# Side-chain replacements in an antibody Fv against a Klebsiella/Raoultella immunity protein

The target was an immunity protein from the Klebsiella/Raoultella group: MSDIELERFKTMLREESIDDLLTALAYKMPLHRLDPLIIRGRTEHITNSELIESFDRLYKAGILMTGENGQVVKGPKWVEPEFVKTEKYFPHPR

The starting Fv, numbered sequentially along each chain: VH: QVQLQQSGDDLVKPGASVKLSCKASGYDFTHYQIDWIKQRPGQGLEWIGRILTQNGQTYYNEIFKGKATLTVDISSSTAYIQLSSLSSEDSAVYFCARGIQFFHVLLYWGQGTSVTVSS VL: DIQMTQSPASLSASVGETVTITCRTSGDIDNALAWYQQKQGKSPQLLVYNADRLMDGVPSRFSGSGSVTQYTLKISSLQPEDFGNYYCQHLNPNTSTFGGGTKVEIK

Predicted complex (target, then binder):
Amino acid sequence: MSDIELERFKTMLREESIDDLLTALAYKMPLHRLDPLIIRGRTEHITNSELIESFDRLYKAGILMTGENGQVVKGPKWVEPEFVKTEKYFPHPR
Amino acid sequence: QVQLQQSGDDLVKPGASVKLSCKASGYDFTHYQIDWIKQRPGQGLEWIGRILTQNGQTYYNEIFKGKATLTVDISSSTAYIQLSSLSSEDSAVYFCARGIQFFHVLLYWGQGTSVTVSS
Amino acid sequence: DIQMTQSPASLSASVGETVTITCRTSGDIDNALAWYQQKQGKSPQLLVYNADRLMDGVPSRFSGSGSVTQYTLKISSLQPEDFGNYYCQHLNPNTSTFGGGTKVEIK
Repeated sequence: MSDIELERFKTMLREESIDDLLTALAYKMPLHRLDPLIIRGRTEHITNSELIESFDRLYKAGILMTGENGQVVKGPKWVEPEFVKTEKYFPHPR
Repeated sequence: QVQLQQSGDDLVKPGASVKLSCKASGYDFTHYQIDWIKQRPGQGLEWIGRILTQNGQTYYNEIFKGKATLTVDISSSTAYIQLSSLSSEDSAVYFCARGIQFFHVLLYWGQGTSVTVSS
Repeated sequence: DIQMTQSPASLSASVGETVTITCRTSGDIDNALAWYQQKQGKSPQLLVYNADRLMDGVPSRFSGSGSVTQYTLKISSLQPEDFGNYYCQHLNPNTSTFGGGTKVEIK
């Protein structure tokens, strides 16, 4: 990972909403790894309740769901967050 | 407000079976798993198993295979544990608990159901 | 499967003391560990998850630490309400395991 890509990843963690970060990342990694990334990436204090409530909202909305092996997967109403659609932080290198 | 309301305590005879219930409210039942935990008097917590409520997939602690059967009724938002061939070693409090996310910590616990197997 | 060895099985301490409870695992669990408190006749309550992440409302005198196969719950300046039983738990999507428990008693 280049220094530019790492800095963009940190900026993403700092600036995007918790809901959008979970939508983009929670199906890609276990929460016990994602939780510290979000906590360390934010300038403000993030409570457990804020993370839990964000996750509950996304489940209720059908954006995330539990897969057949207990993992988080994309739900039937999953939609790319705007920062992913526009490639704000990670333009495709292709 | 998430609540797990467990069925009342049971007094049962050796060799019988018992079916305990755990009724969930305050959330969409199919979004989270339910775990079952045994605690004998004065003893520690023993994880019995987990059921994924959306599809009925179960995972068991090996020592409870053949003893415990986990099921759900989605229409009533209720999880069940059936204990078979009861003996004095099955006398315990049985808890149901729900996780808070996909990493399976148990934030919400039922009040527990005491099962007493009498001779 | 991961085995959890919790120590000590019991301890006695005075109010104001600092106590430490240890959970050893048979393999690397990648910080996927929680700590629970259970008071007499009550359901367990979650204190810490992901080895070191304190739940909202849990007093800051509680702290979790550790990595790989050794994890610790520390209670600084023990209070009367802290007496009870403590359990570690391995967090696994398929199966789970609790440690044997630690009874914390007033001296």

All structures and changes in binding described here were predicted by computation, not measured.

## Contacts across the heavy and light chains

The first variant combined H:H31F, H:Q101V, H:F103R and L:D30Y (H: and L: mark the binder's heavy and light chains; target residues have no prefix). When these were introduced, predicted binding weakened sharply. Originally, H:H31, H:Q101 and H:F103 lay against Y59, F55 and L31, respectively, while L:D30 hydrogen-bonded to H32 and formed a salt bridge with R33. The variant could not be placed reliably on the target, so the cause remained unresolved.

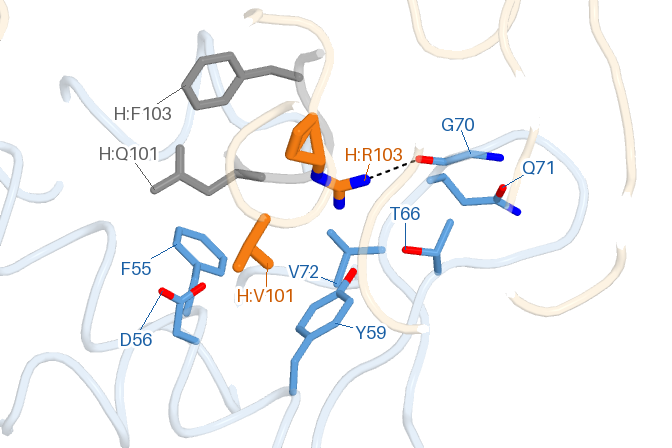
H:F103R and H:Q101V are shown with old side chains in gray, new ones in orange, and target residues, including F55, Y59 and V72, in blue. Here and below, any dashes link polar atoms that lie close in one sampled model; a bond that most other predictions lack is treated as absent in the text.

The variant with H:L52M, L:N50S and L:D56A was predicted to perform far worse than the starting design, which remained the template. H:L52 had rested on N69 and G70, L:N50 had met H32, and L:D56 had hydrogen-bonded to N48 and S49. Alanine cannot make aspartate's side-chain bonds, but no trustworthy model of the new complex emerged to support that explanation.

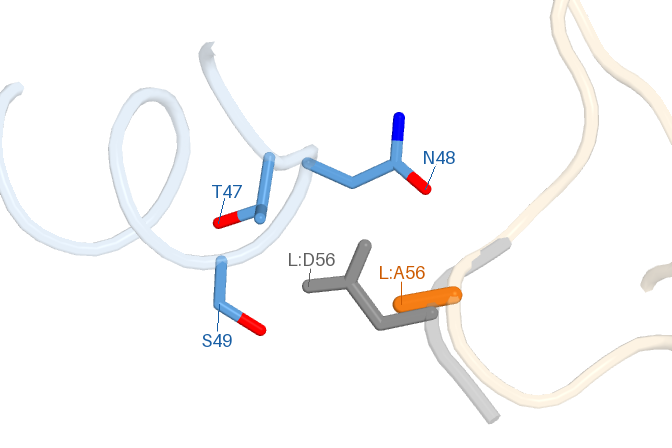
L:D56A is shown with T47, N48 and S49.

What H:F103D, L:D30E and L:N94Y did, basically, was leave predicted binding as it was, and the template stood. H:D103 only grazed L31 and H32, L:E30 made scant contact with H32 and R33, and L:Y94 stayed marginal to N69. L:A32 gained packing against H32, while L:Y49 lost its packing against D35. These contacts did not explain why the losses cost so little.

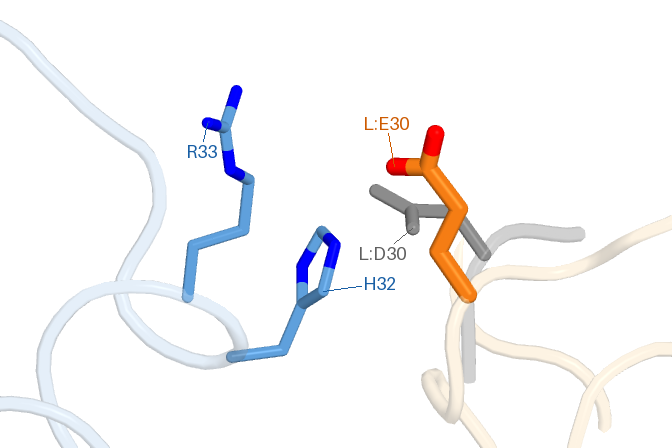
L:D30E is shown with H32 and R33.

## The E68 loop and the H32 helix

H:Q57N with L:P93N rendered the binder stickier toward the target in the prediction, and the pair entered the template. Where glutamine had only brushed E68, the shorter H:N57 hydrogen-bonded to its backbone. L:N93 remained peripheral, near N69, G70 and Q71, while L:D30 and L:A32 settled against H32. The backbone bond plausibly helped, though neither replacement was tested alone.

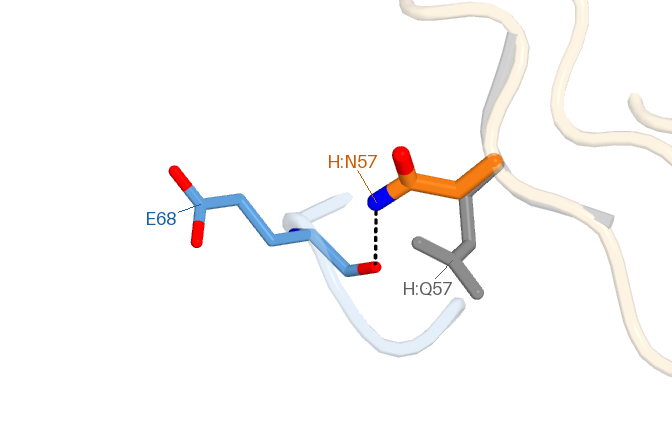
H:Q57N is shown with E68.

L:A32Q was predicted to make the binder more potent at binding than the template, and it was carried forward. Both alanine and glutamine lay against H32, so no new partner explained the gain. The larger side chain may have covered the histidine ring more fully.

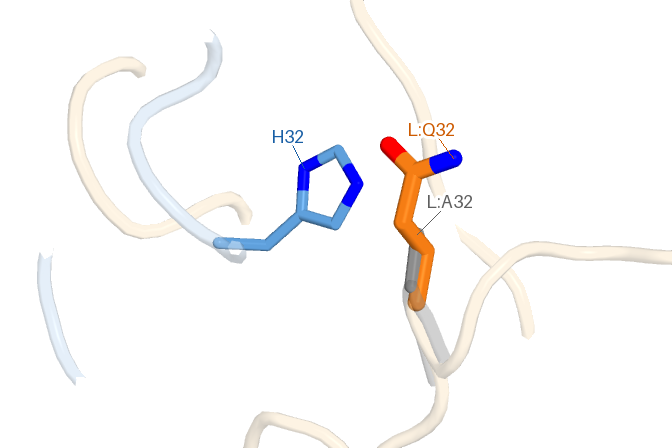
L:A32Q is shown with H32.

## D35 and the hydrophobic patch at L31 and F55

Introducing H:Q54A, H:Y59V and L:Y49D lowered predicted affinity, and the variant was dropped. H:A54 gave up contact with T66 and a bond to the G67 backbone, while H:V59 lost a faint touch on E68 and N69. L:Y49 had hydrogen-bonded to D35 and N48, whereas L:D49 put a negative charge beside D35. Repulsion probably contributed, despite a new salt bridge between L:D52 and R40.

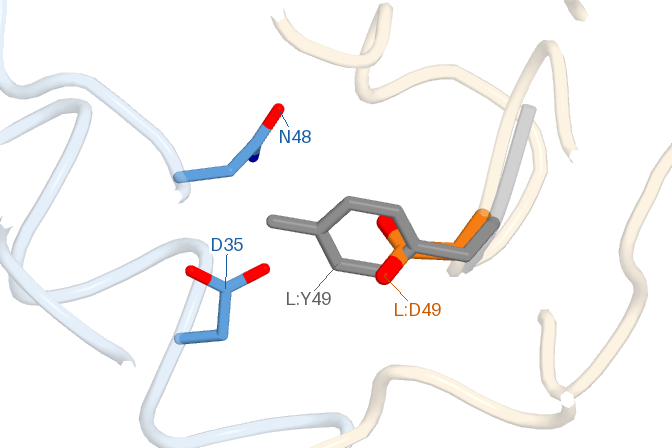
L:Y49D is shown with D35 and N48.

When H:F102I and L:R53V were introduced, modelled binding weakened, so neither was kept. H:I102 still met L31 and F55, as phenylalanine had. L:V53, however, lost arginine's salt bridge to D35 and only skimmed I39 and N48. The missing charge pair was the more visible explanation, although removing the aromatic ring could also have mattered.

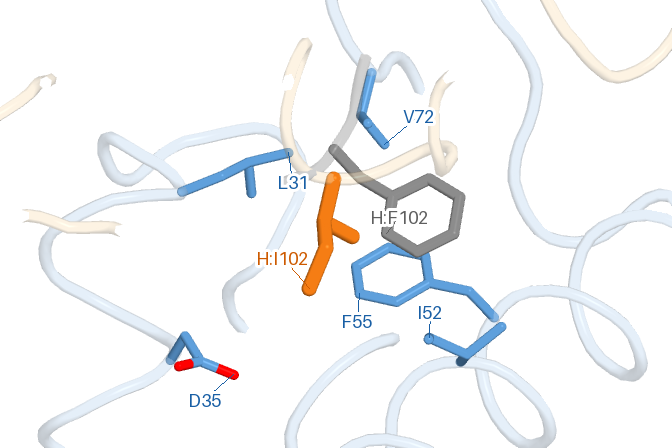
H:F102I is shown with L31, D35, I52, F55 and V72.

The variant carrying H:Q101P, H:F102Y, H:F103V and L:Q32V performed far worse than the template in the prediction and was set aside. H:P101 lost glutamine's hydrogen bond to T66, H:V103 contacted L31 instead of D35, and L:V32 stayed on H32. H:Y102 spread beyond L31 and F55 to A26, P30, L34 and V72, and bonded to the M29 backbone. Elsewhere, H:Q54 lost packing against T66 and L:M55 against N48. Such mixed changes singled out no culprit.

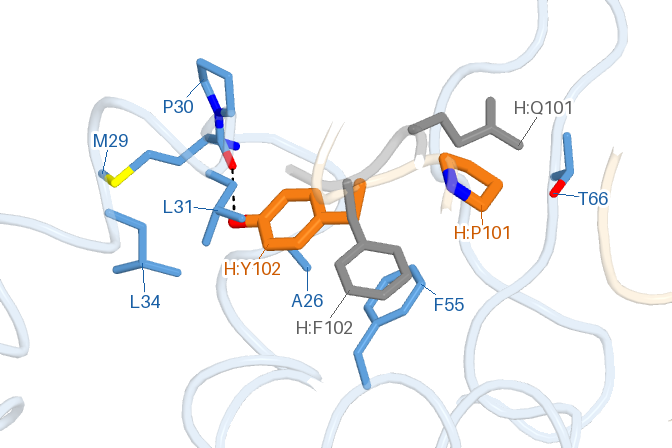
H:F102Y and H:Q101P are shown with A26, M29, L31, F55 and T66.

The net effect of H:N55V, H:F102L, L:Q32N and L:Y49D was to reduce predicted binding greatly, leaving the template unchanged. H:V55 remained marginal to E68, H:L102 retained L31 and F55, and L:N32 retained H32. L:D49 again sat near the like charge of D35, while H:L52 slipped from N69 and H:Q54 from T66 and G67. Repulsion and a loosened CDR-H2 may both have counted.

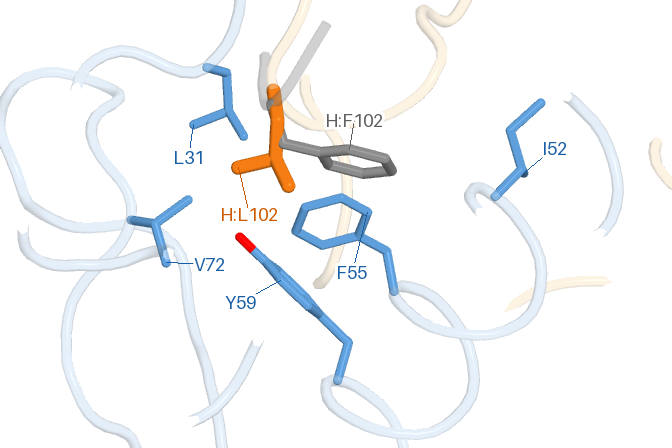
H:F102L is shown with L31, I52, F55, Y59 and V72.

## The flanks at T66–G70 and H32–R33

H:Y32V, H:Y59L and L:L54A rendered the modelled binder much less sticky and were discarded. The original residues had only lightly touched the target; H:V32 and H:L59 now made no stable contact, and L:A54 still grazed N48. H:L52 shifted from N69 and G70 to T66, where H:Q54 lost its packing, and H:R98 gained a salt bridge to D56. The tyrosines may have supported the binding loops indirectly.

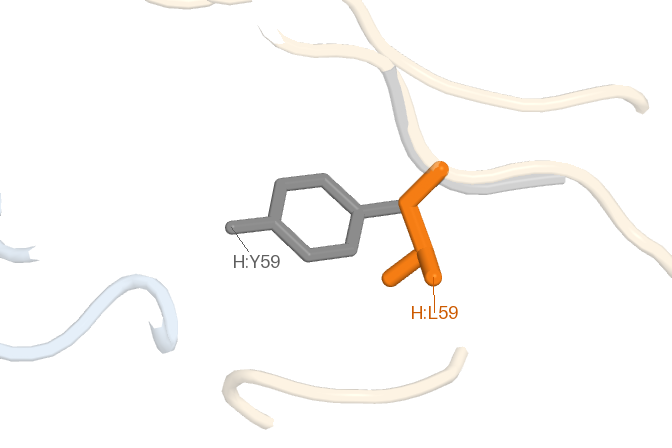
H:Y59L is shown with the old binder superimposed on the new pose and no target residue near enough to draw.

L:D30Y alone was predicted to make the binder far less potent at binding, so aspartate stayed. Tyrosine still leaned on H32 but lost the hydrogen bonds to it and the salt bridge with R33. New heavy-chain contacts with T66, Y59 and A26 did not compensate. Since glutamate had been tolerated in combination despite scant contact, negative charge near R33 may have mattered more than exact bonding geometry.

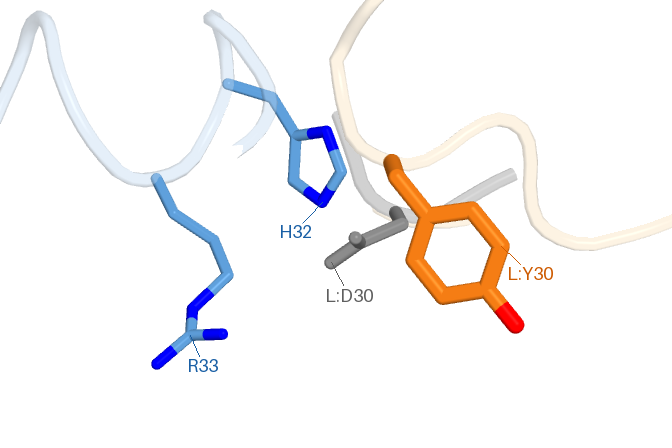
L:D30Y is shown with H32 and R33.

Introducing H:N55D, H:F103I, H:L107F and L:N50S lowered computed affinity steeply, and none was retained. H:D55 and H:F107 lost weak contacts with E68 and I52, respectively; H:I103 met L31 instead of D35, and L:S50 kept H32. H:L52 again released N69, and H:Q54 released T66 and G67, although H:Y59 and H:H104 gained bonds to the target backbone. An acid near E68 might have disturbed CDR-H2, but its effect was not isolated.

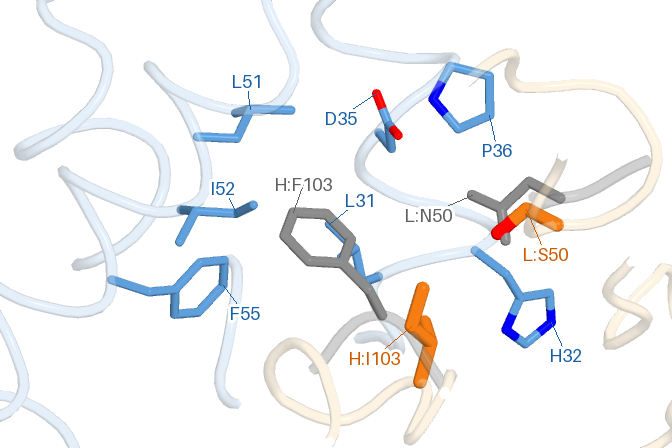
H:F103I and L:N50S are shown with L31, H32, D35, I52 and F55.

## The helix from N48 to K60 and its neighbours

When H:I100H, H:F102Y and L:Q32V were introduced, predicted binding improved, and this variant became the template. H:H100 lay against F55, whereas isoleucine had met I52. H:Y102 kept L31 and F55, added A26, P30 and V72, and hydrogen-bonded to the M29 backbone. L:V32 stayed on H32, and H:N55 gained a bond to the E68 backbone. Tyrosine plausibly suited a hydrophobic patch edged by exposed backbone, but H:Y102 and L:V32 had also appeared in a much poorer variant, so context seemed important.

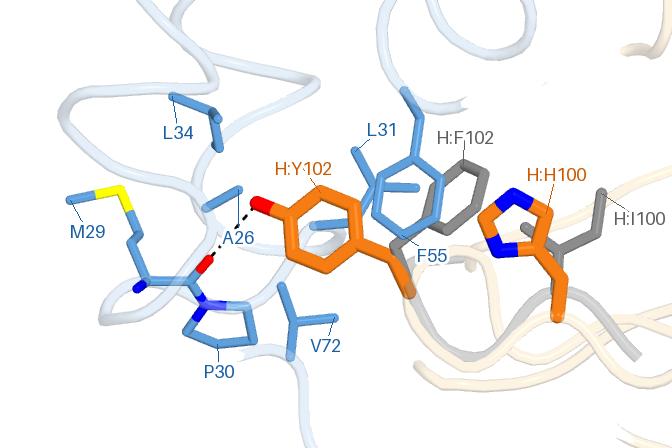
H:F102Y and H:I100H are shown with A26, M29, P30, L31, F55 and V72.

The variant with H:N57Y and L:D56Y was predicted to perform on par with the template and was not adopted. H:Y57 lost the bond to the E68 backbone. L:Y56 gave up aspartate's side-chain bonds around N48 and S49, but kept its own backbone bond to N48 and rested against T47. That packing may have offset the losses, or the lost bonds may have contributed little.

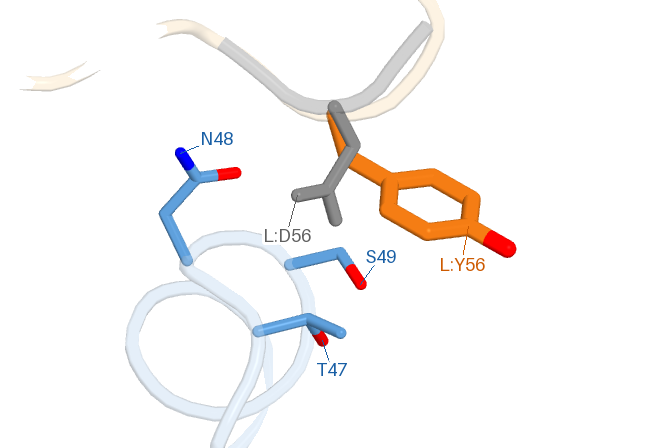
L:D56Y is shown with T47, N48 and S49.

What H:Q33D, H:Q54N, H:Q101P and L:L91Y did together was boost predicted binding, and all were kept. H:N54 bonded to the backbone of T66 instead of G67. H:P101 surrendered hydrogen bonds to Y59 and T66 but nestled against F55 and Y59, while H:H100 gained a bond to D56. H:D33 lost a slight touch on T66, and L:Y91, like leucine, had no stable partner. Proline's rigid, nonpolar ring may have suited the aromatic surface here, though it had hardly reached it in the earlier combination containing H:I100 and H:V103.

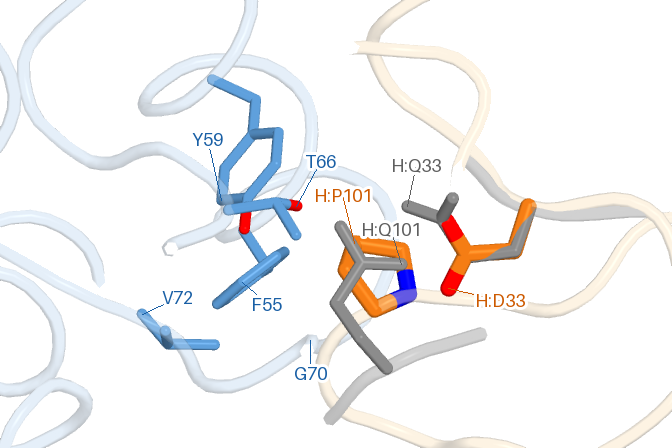
H:Q101P and H:Q33D are shown with F55, Y59, T66, G70 and V72.

## The whole interface

That last variant was the best overall, with predicted binding far better than the starting design's and a confidently modelled interface. It carried H:Q33D, H:Q54N, H:Q57N, H:I100H, H:Q101P, H:F102Y, L:A32V, L:L91Y and L:P93N.

Its sequence was: VH: QVQLQQSGDDLVKPGASVKLSCKASGYDFTHYDIDWIKQRPGQGLEWIGRILTNNGNTYYNEIFKGKATLTVDISSSTAYIQLSSLSSEDSAVYFCARGHPYFHVLLYWGQGTSVTVSS VL: DIQMTQSPASLSASVGETVTITCRTSGDIDNVLAWYQQKQGKSPQLLVYNADRLMDGVPSRFSGSGSVTQYTLKISSLQPEDFGNYYCQHYNNNTSTFGGGTKVEIK

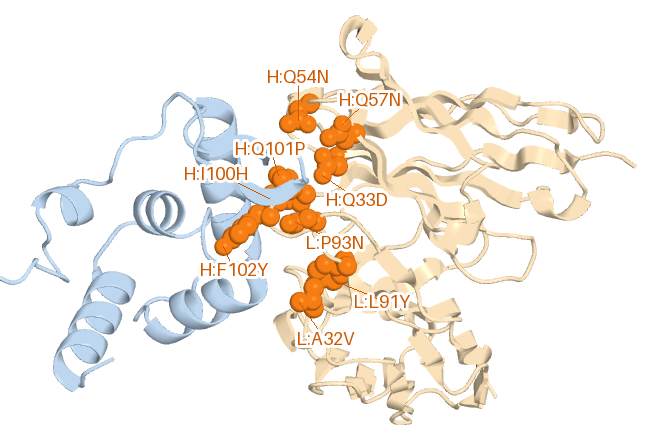
The final complex is shown with the target in pale blue, the binder in pale orange, and side chains differing from the start as orange spheres.

At the centre, the predictions favored ring-bearing side chains in CDR-H3: H:H100 and H:P101 against F55, H:Y102 across L31, F55 and V72 with a bond to M29, and H:F103 against L31, L51 and I52. These were supported as a combination. Aliphatic replacements at H:102 or H:103 appeared only in poorer variants, always alongside other changes, although one variant tolerated aspartate at H:103.

Around that centre, the predictions favored an acid at L:30 near R33, arginine at L:53 opposite D35, and tyrosine at L:49. Against H32, glutamine improved on alanine at L:32, and valine served in the best design. Asparagines at H:54, H:55 and H:57 supplied short amides for the T66 and E68 backbones, although H:57 and L:56 jointly tolerated tyrosine. The clearest replacement to avoid was L:D30Y, followed, less certainly, by an acid at L:49 beside D35 and the combined removal of the H:Y32 and H:Y59 rings.